# Side-chain replacements in a nanobody against Mini-ribonuclease 3

The surface that this nanobody covered on Mini-ribonuclease 3, from Bacillota, was largely helical. It offered a patch of leucine, tyrosine and alanine bordered by lysines and glutamates, with an arginine and an acidic tail to one side. All structures and binding effects described here were computed, and none was measured.

Target sequence: MMDYRQINPLLLAYVGDAVFDLYVRAKLVKTMQLPVQELHKKATHYVRAAGQDAALQRLQSQLTETEAEIVRRGRNTKSRVPKNTGPAAYRRATGFEALLGWLYLTGQKARLEELLAQLAIGEEDEK

Starting nanobody sequence: QVQLVESGGALVQPGGSLRLSCAASGFTSSTYAFRWYRQAPGKEREWVAGIGAVFGFTSYEDSVKGRFTISRDDARNTVYLQMNSLKPEDTAVYYCAKISTDPDTPPELYWGQGTQVTVSS

The predicted pose of the binder on its target:
Amino acid sequence: MMDYRQINPLLLAYVGDAVFDLYVRAKLVKTMQLPVQELHKKATHYVRAAGQDAALQRLQSQLTETEAEIVRRGRNTKSRVPKNTGPAAYRRATGFEALLGWLYLTGQKARLEELLAQLAIGEEDEK
Amino acid sequence: QVQLVESGGALVQPGGSLRLSCAASGFTSSTYAFRWYRQAPGKEREWVAGIGAVFGFTSYEDSVKGRFTISRDDARNTVYLQMNSLKPEDTAVYYCAKISTDPDTPPELYWGQGTQVTVSS
């Protein structure tokens, strides 16, 4: 199994970004009967840094020690933060993506989807 | 109303096979992840298998790997657990569960009523 300490966390996040984007788009298509333009707007809400930060906060208590360490390494990686993004939210989003990328690249795909399945994507509050 | 109804539990000899079904109603099953749990007499309920909704990845507890297969038929709103090479240690009430993803509450499990599996000579 690939040792996460041997991989630049930004490369893990690079993969994780694509994994999360795919998951969100597929989940929205399965959940909602909307035109593509409207689905794109909703997908952007989840995949942007603030949406990823919210996702990480929802999952944080369920991470294993190893998973939490991967998130921490991604969050602590020095990189240039985009101007229109809060530095703390951006770093937390990078940590989330690094975790997803590591789970994907190491073949832990069932664990990856178990975590993602706990997110409220495309679901309305039903009362 | 949301319902999960398990069926297919039976008395079977060691080495036998059973297929459990979990019929979902009151919601669209295709957007939810599902899990099977089991509870033997006097023991805590334990996770057995899981299946995702989007990618469809499956996972299994170590003692059932290679013997049990979780699957889903979203057209029929049904989740299955195929159990082969059954052992007396597999004797339990088996529960189907879905993961609730209400944005206003923490994730939690919604349970079915269970179906009894007994593996005995």
């Amino acid at each position: 199994m690939m040792d996460y300490r041997q991989i630049n966390p930004l490369l893990l996040a690079y993969v994780g970004d694509a994994v999360f984007d795919l998951y969100v788009r597929a989940k929205l298509v399965k959940t909602m009967q909307l035109p593509v333009q409207e689905l794109h707007k909703k997908a952007t809400h989840y995949v942007r840094a603030a949406g990823q930060d919210a996702a990480l906060q929802r999952l944080q208590s369920q991470l294993t020690e190893t998973e939490a360490e991967i998130v921490r390494r991604g969050r602590n990686t020095k990189s240039r933060v985009p101007k229109n993004t809060g530095p703390a939210a951006y770093r937390r989003a990078t940590g989330f993506e690094a975790l997803l990328g590591w789970l994907y690249l190491t073949g832990q795909k069932a664990r990856l989807e178990e975590l993602l399945a706990q997110l409220a994507i495309g679901e309305e509050d039903e009362k | 109303q949301v319902q999960l109804v398990e069926s297919g539990g039976a008395l079977v000899q060691p080495g036998g096979s059973l297929r459990l079904s979990c019929a979902a109603s009151g919601f669209t099953s295709s957007t939810y992840a599902f899990r099977w749990y089991r509870q033997a007499p006097g023991k805590e309920r334990e996770w057995v298998a899981g299946i995702g909704a989007v990618f469809g990845f499956t996972s299994y507890e170590d003692s059932v790997k290679g013997r049990f297969t979780i699957s889903r038929d979203d057209a029929r709103n049904t989740v299955y657990l195929q159990m082969n090479s059954l052992k007396p240690e597999d004797t339990a009430v088996y529960y189907c569960a879905k993961i609730s993803t209400d944005p206003d509450t923490p994730p939690e499990l919604y349970w079915g009523q269970g179906t009894q599996v007994t593996v005995s000579s």

Residues are numbered sequentially along each chain, without an antibody numbering scheme. All three of the nanobody's binding loops, or CDRs, met the target in the starting model. CDR1 rested on target Lys30 and Thr31. CDR2 covered target Leu22 and Tyr23 and made backbone hydrogen bonds with target Glu113, while CDR3 lay against target Arg58 and the stretch from Gln118 to Glu123. Each mutant was made from the best design so far and compared with it.

## Ala33→Ile

Ala33, in the binder's CDR1, only grazed target Ala117. Binding after its replacement with isoleucine was predicted to be weaker, and alanine stayed.

Isoleucine settled against target Glu114 and Ala117, but binder Thr31, Ile99 and Thr101 each lost some contact. The larger, branched side chain may have made room for itself at its neighbours' expense.

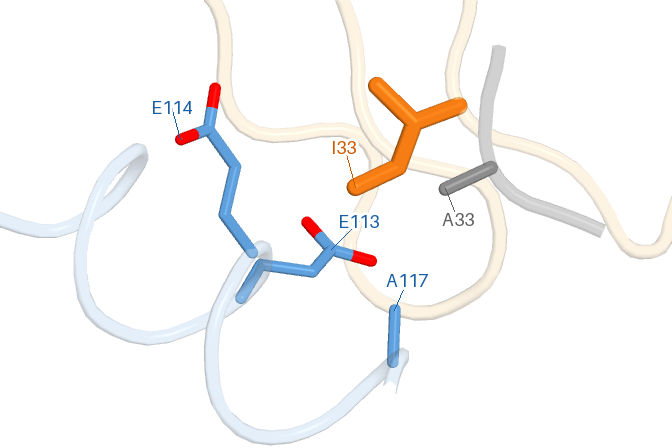
Ala33→Ile, with the old side chain in gray, the new one in orange, and target Glu113, Glu114 and Ala117 in blue. Only one of the repeated predictions is pictured each time, with dashes for its possible hydrogen bonds; a bond that most other predictions lack is treated as absent in the text.

## Pro107→His

In CDR3, binder Pro107 leaned on target Arg58 and Gln118. Given histidine here, the mutant was expected to fall short of the starting design in binding the target, and it was set aside.

Histidine found no lasting partner, and the backbone hydrogen bond between binder Thr105 and target Arg58 disappeared. Proline restricts the backbone, so it probably helped shape the loop as well as supplying contact.

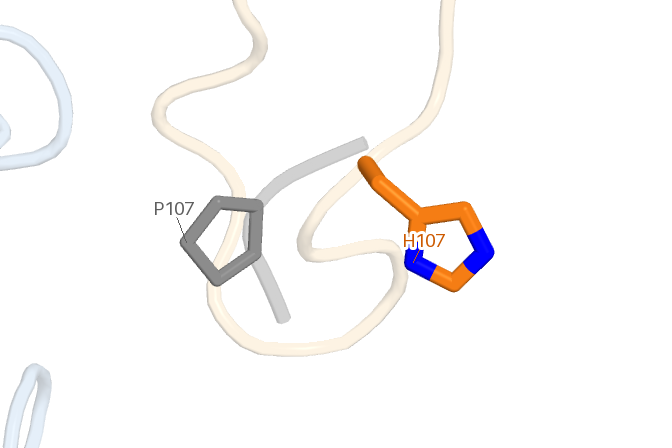
Pro107→His, with the old binder laid onto the new pose and no target residue near enough to draw.

## Ser30→Asn/Asp102→Glu

Binder Ser30 brushed target Lys30, and binder Asp102 had a backbone hydrogen bond with target Arg58. Put simply, the pair was predicted to leave the nanobody sticking about as tightly as before. Neither replacement was kept.

Asn30 stayed at the margin and Glu102 preserved the hydrogen bond, as would be expected if neither position relied much on its side chain.

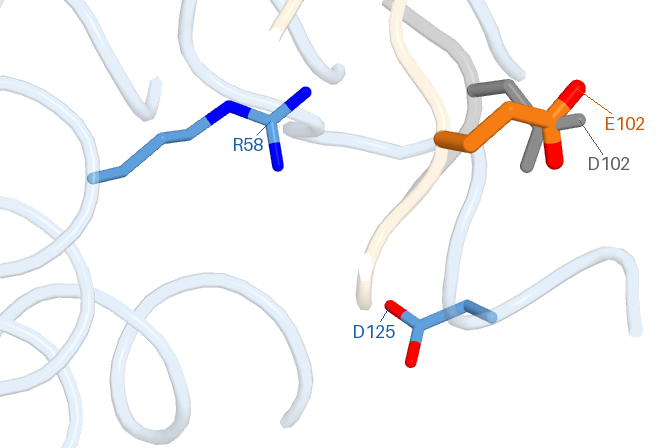
Asp102→Glu beside target Arg58 and Asp125.

## Ala53→Tyr

Ala53, in the binder's CDR2, shared a backbone hydrogen bond with target Glu113. Modelled binding after the change to tyrosine was weaker, so the starting design stood.

Tyr53 kept that bond and reached target Lys30 and Thr31, while binder Thr31 lost its contact with target Lys30. The ring may have competed with CDR1 for the same surface.

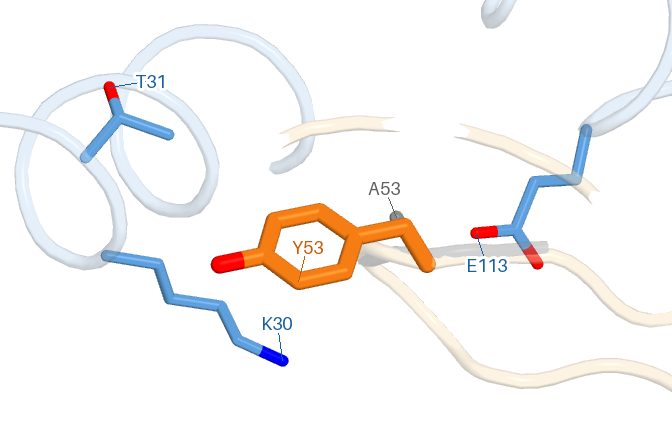
Ala53→Tyr with target Lys30, Thr31 and Glu113.

## Ile99→Thr

Binder Ile99, in CDR3, sat against target Gln118. With threonine in its place, the mutant was expected to bind less well than the starting design and was dropped.

Threonine only skimmed target Ala117. Being shorter and more polar, it probably covered this part of the helix poorly.

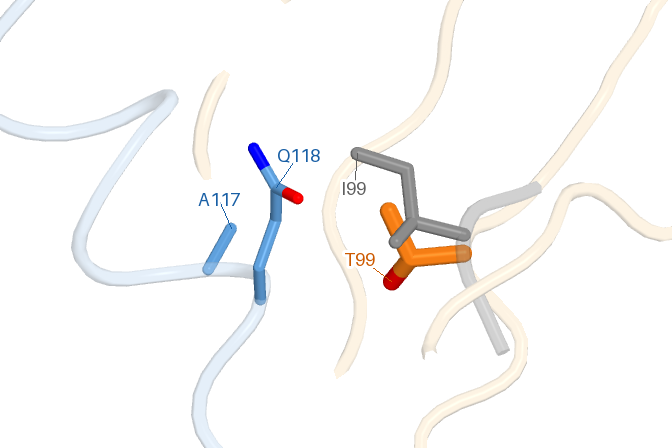
Ile99→Thr near target Ala117 and Gln118.

## Phe55→Leu/Phe57→Trp

Binder Phe55 nestled against target Leu22, Tyr23 and Glu113, and binder Phe57 lay on target Lys109 and Ala110. Both made backbone hydrogen bonds with that glutamate. In short, these replacements were predicted to make the nanobody stick far less tightly, and both phenylalanines stayed.

The mutant could not be placed reliably on the target. Loss of a ring at position 55, extra bulk at 57, or both could have spoiled the fit of CDR2.

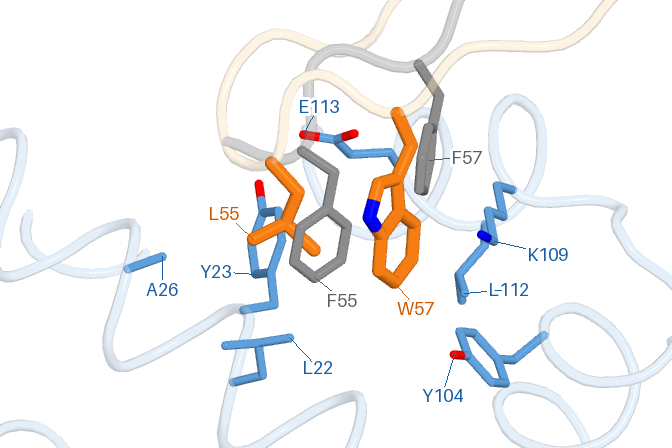
Phe55→Leu/Phe57→Trp among target residues including Leu22, Tyr23, Lys109 and Glu113.

## Thr101→Lys/Thr105→Tyr

Binder Thr101 touched target Gln118, Leu119 and Ala120, and both contacted and hydrogen-bonded to Glu123. Binder Thr105 had a backbone hydrogen bond with target Arg58. Binding after the double replacement was computed to be weaker, and the starting design remained the best so far.

Lys101 formed a salt bridge with target Glu123 but gave up the other neighbours, and Tyr105 held no stable contact. An exposed charge pair apparently did not repay those losses, although the two replacements could not be judged separately.

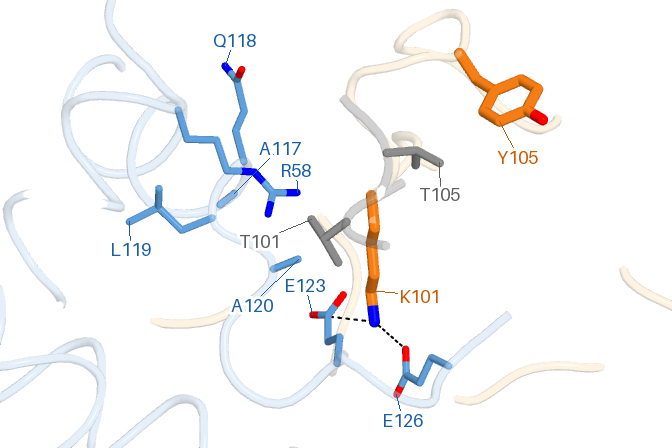
Thr101→Lys/Thr105→Tyr with target residues including Arg58, Gln118, Ala120 and Glu123.

## Thr101→Val/Asp102→Ser

Binder Thr101 lay along the start of the target's tail, hydrogen-bonded to Glu123, while binder Asp102 had its backbone bond with target Arg58. Given valine and serine, the mutant was expected to surpass the starting design in binding the target. It became the best design so far.

Valine, similar in shape to threonine but without the hydroxyl, kept the same neighbours and lost the hydrogen bond. Ser102 retained the backbone bond. Binder Pro103 gained contact with target Glu124, while binder Ile99 eased away from target Gln118. The benefit could have come from easier burial of valine, from less negative charge near the acidic tail, or from both.

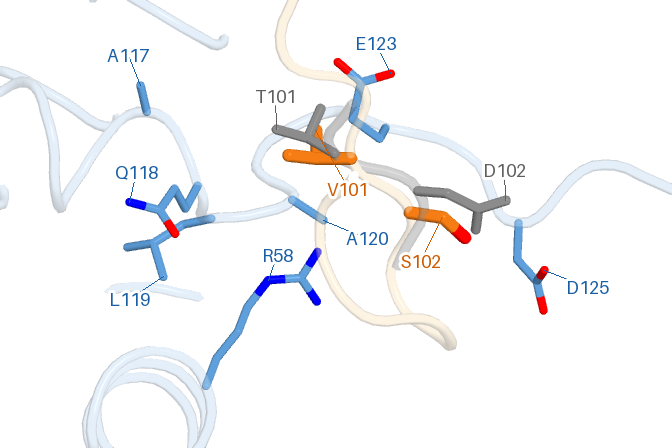
Thr101→Val/Asp102→Ser with target residues including Arg58, Gln118, Glu123 and Asp125.

## Ile99→Leu

In the new design, binder Ile99 made only glancing contact with target Ala117 and Gln118. Put simply, leucine was predicted to make the nanobody stick more tightly, and it was carried forward.

Leu99 rested against target Ala117, although binder Phe57, Val101 and Pro107 each shed some contact. Leucine matches isoleucine in size but branches farther from the backbone. Together with the threonine result, this suggested that the site favored nonpolar bulk placed farther out.

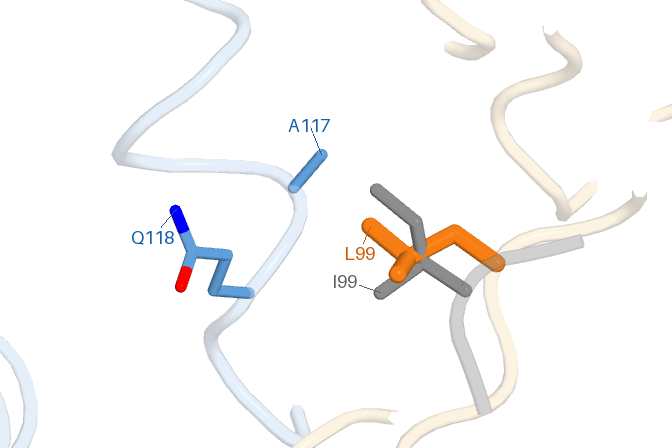
Ile99→Leu near target Ala117 and Gln118.

## Gly52→His/Phe55→Lys

Binder Gly52 lay just within reach of target Glu113, while binder Phe55 covered target Leu22, Tyr23 and Glu113. Predicted binding after these replacements was far weaker, and neither was adopted.

No dependable arrangement of the complex emerged. Histidine may have crowded a spot that had held no side chain, and lysine would have brought a charge to a largely nonpolar patch. Either might have been enough.

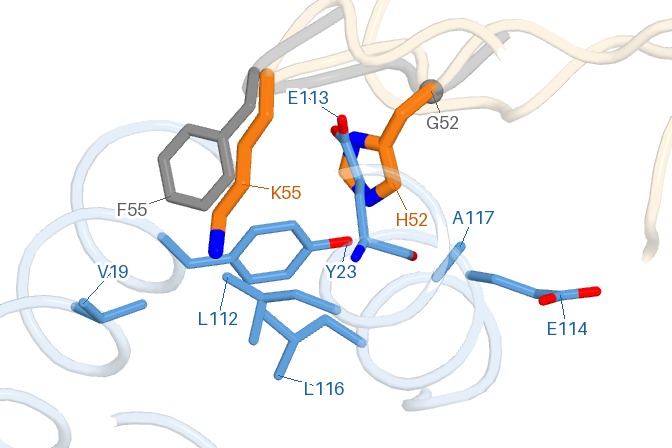
Gly52→His/Phe55→Lys laid onto the earlier design's pose, with target residues including Val19, Tyr23, Glu113 and Ala117.

## Ala53→Asp

Binder Ala53 still offered only its backbone hydrogen bond with target Glu113. Given aspartate, the mutant was expected to bind better than the best design so far, and it took over that place.

Asp53 kept the backbone bond and added a salt bridge to target Lys27, a hydrogen bond to target Tyr23, and close contact with that tyrosine and target Ala117. These gains apparently outweighed the like charge of target Glu113 nearby. Unlike the tyrosine tried earlier, the short carboxylate seemed well matched to polar partners close at hand.

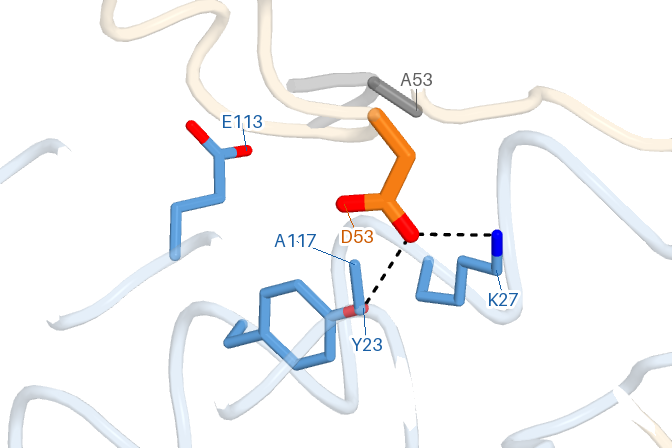
Ala53→Asp with target Tyr23, Lys27, Glu113 and Ala117.

## Gly52→Asn/Phe57→Gln

Binder Gly52 scarcely met target Glu113, whereas binder Phe57 lay across target Lys109, Ala110 and Glu113. In plain terms, the modelled nanobody stuck far less tightly with this pair, which was discarded.

Its position on the target was too uncertain for contacts to be read. Asparagine may have lacked room, or glutamine may have been a poor substitute for a flat, nonpolar ring.

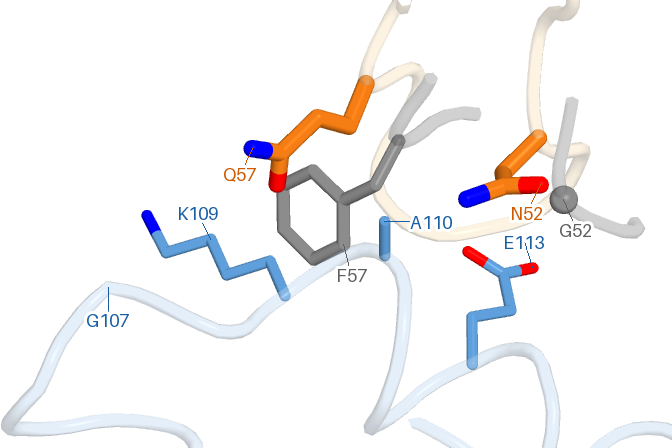
Gly52→Asn/Phe57→Gln with target Gly107, Lys109, Ala110 and Glu113.

## Asp53→Glu/Phe55→Leu

Binder Asp53 linked target Tyr23 and Lys27, and binder Phe55 pressed against target Leu22, Tyr23 and Glu113. Binding after the two replacements was predicted to be far weaker, so the design was left unchanged.

The model gave no trustworthy placement. Leu55 had now appeared in two such mutants, which cast suspicion on the loss of the ring, but the longer acid at position 53 could also have contributed.

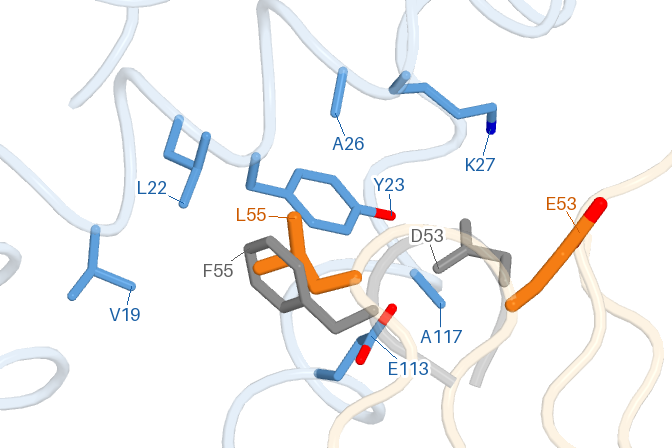
Asp53→Glu/Phe55→Leu with target residues including Leu22, Tyr23, Lys27 and Glu113.

## Ser29→Phe

Ser29, in the binder's CDR1, lightly touched target Lys30 and Thr31. Given phenylalanine, the mutant was expected to roughly equal the best design so far in binding, and serine was retained.

The ring found no consistent contact, though binder Ser30 gained a backbone hydrogen bond with target Lys30. Added nonpolar surface probably offered little with nothing to bury it against.

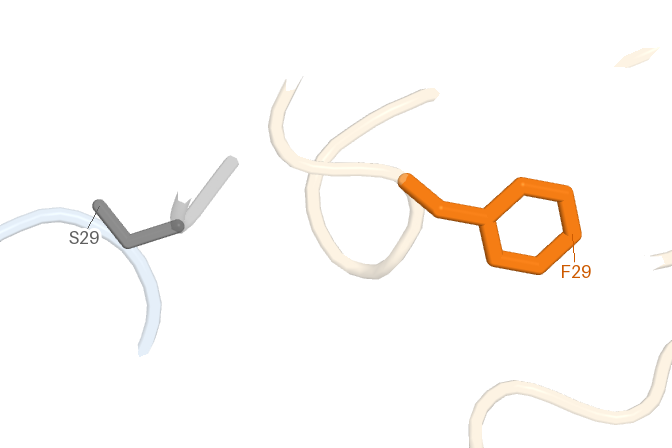
Ser29→Phe, with the old binder superimposed on the new pose and no target residue close enough to show.

## Phe57→Arg

Binder Phe57 spanned target Lys109, Ala110 and Glu113, with a backbone hydrogen bond to the last. Put simply, arginine was predicted to make the nanobody stick much less tightly, and it was not kept.

The nanobody adopted a different pose, with Arg57 touching and hydrogen-bonding to target His45. This single replacement suggested that the ring helped hold the original orientation, and that a positive charge was ill suited to a place beside target Lys109.

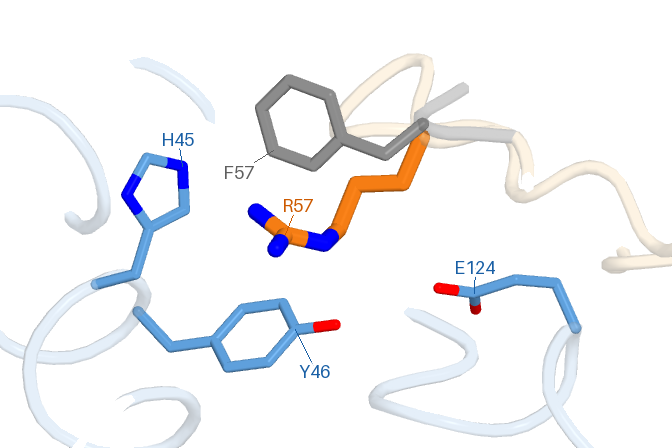
Phe57→Arg, with the old binder laid onto the new pose, beside target His45, Tyr46 and Glu124.

## Val101→Ser

Binder Val101 fitted against target Gln118, Ala120 and Glu123. Computed binding after the change to serine was weaker, and valine stayed.

Serine traded those contacts for a hydrogen bond to target Arg58. Elsewhere, binder Arg35 gained a salt bridge with target Glu114. The new polar links were apparently worth less than the space valine had filled.

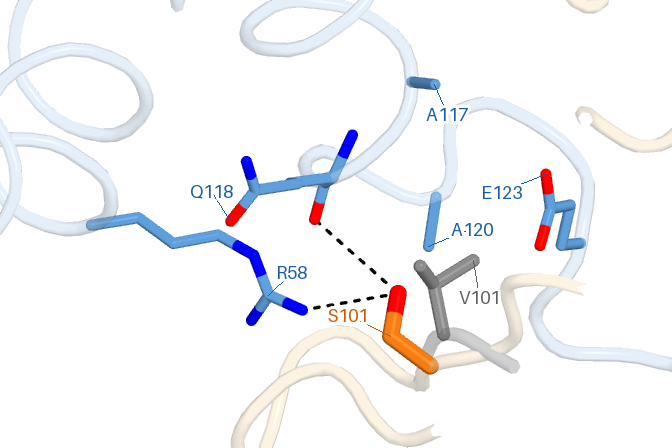
Val101→Ser with target Arg58, Ala117, Gln118, Ala120 and Glu123.

## Phe55→Val

Binder Phe55, which contacted target Leu22, Tyr23 and Glu113, was here replaced alone. Given valine, the mutant was expected to fall far short of the best design so far in binding, and it was set aside.

The backbone hydrogen bond with target Glu113 survived, but the side-chain packing vanished. Valine was probably too short to reach the patch, so nonpolar character alone did not seem sufficient. The paired mutants carrying leucine or lysine here were also consistent with a need for the ring.

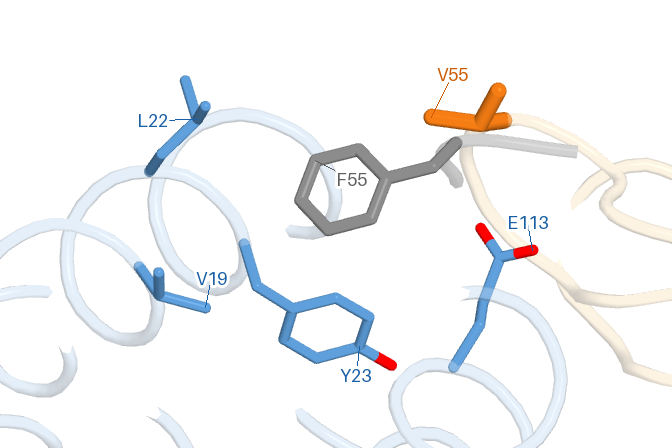
Phe55→Val with target Val19, Leu22, Tyr23 and Glu113.

## Ser30→Arg

Binder Ser30 had no persistent target contact in the best design so far. In short, arginine was predicted to leave the nanobody sticking much as before, and it was not carried forward.

Arg30 formed salt bridges with target Glu123 and Glu126, while binder Val101 lost contact with target Ala120. The cost of taking charged groups out of water and restraining a long side chain may have cancelled the attraction.

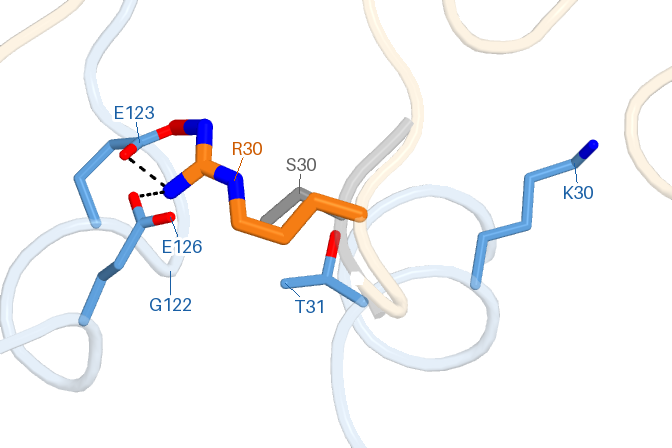
Ser30→Arg with target Lys30, Thr31, Gly122, Glu123 and Glu126.

## Ala53→Asp/Ile99→Leu/Thr101→Val/Asp102→Ser

The best design overall carried these four replacements. It was predicted to bind far better than the starting nanobody, and its interface was modelled with confidence.

Final nanobody sequence: QVQLVESGGALVQPGGSLRLSCAASGFTSSTYAFRWYRQAPGKEREWVAGIGDVFGFTSYEDSVKGRFTISRDDARNTVYLQMNSLKPEDTAVYYCAKLSVSPDTPPELYWGQGTQVTVSS

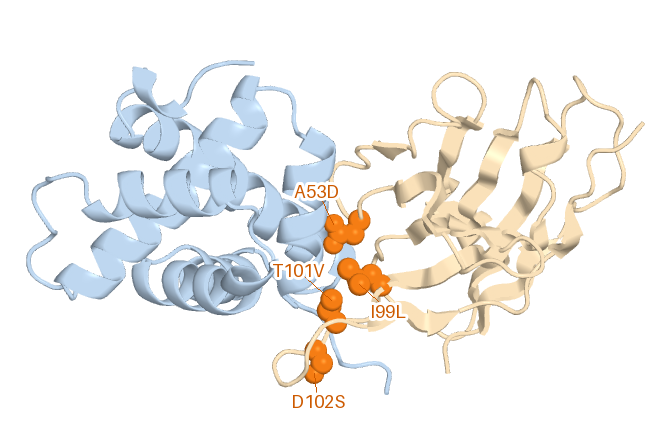
The whole final complex, with the target in pale blue, the binder in pale orange, and side chains that differ from the start as orange spheres.

## What this target wants from a binder

The predictions favored an interface anchored by CDR2, with backbone hydrogen bonds to target Glu113, binder Phe55 on target Leu22 and Tyr23, and binder Phe57 over target Lys109 and Ala110. At binder position 53, they favored a short acidic side chain able to reach target Tyr23 and Lys27. Glycine remained the cautious choice at binder position 52, which was never changed alone.

In CDR3, they favored medium-sized nonpolar side chains: leucine at 99 against target Ala117, and valine at 101 against target Gln118, Ala120 and Glu123. Binder Pro107 and the loop's backbone bonds with target Arg58 appeared worth preserving. Serine suited binder position 102, though its own contribution was not isolated.

Above all, the predictions argued against replacing binder Phe55 or Phe57. They also disfavored added bulk at binder positions 33 and 53, and small polar replacements at 99 and 101. Changes at binder positions 29 and 30 made little difference to predicted binding, even when they added salt bridges to the target's acidic tail.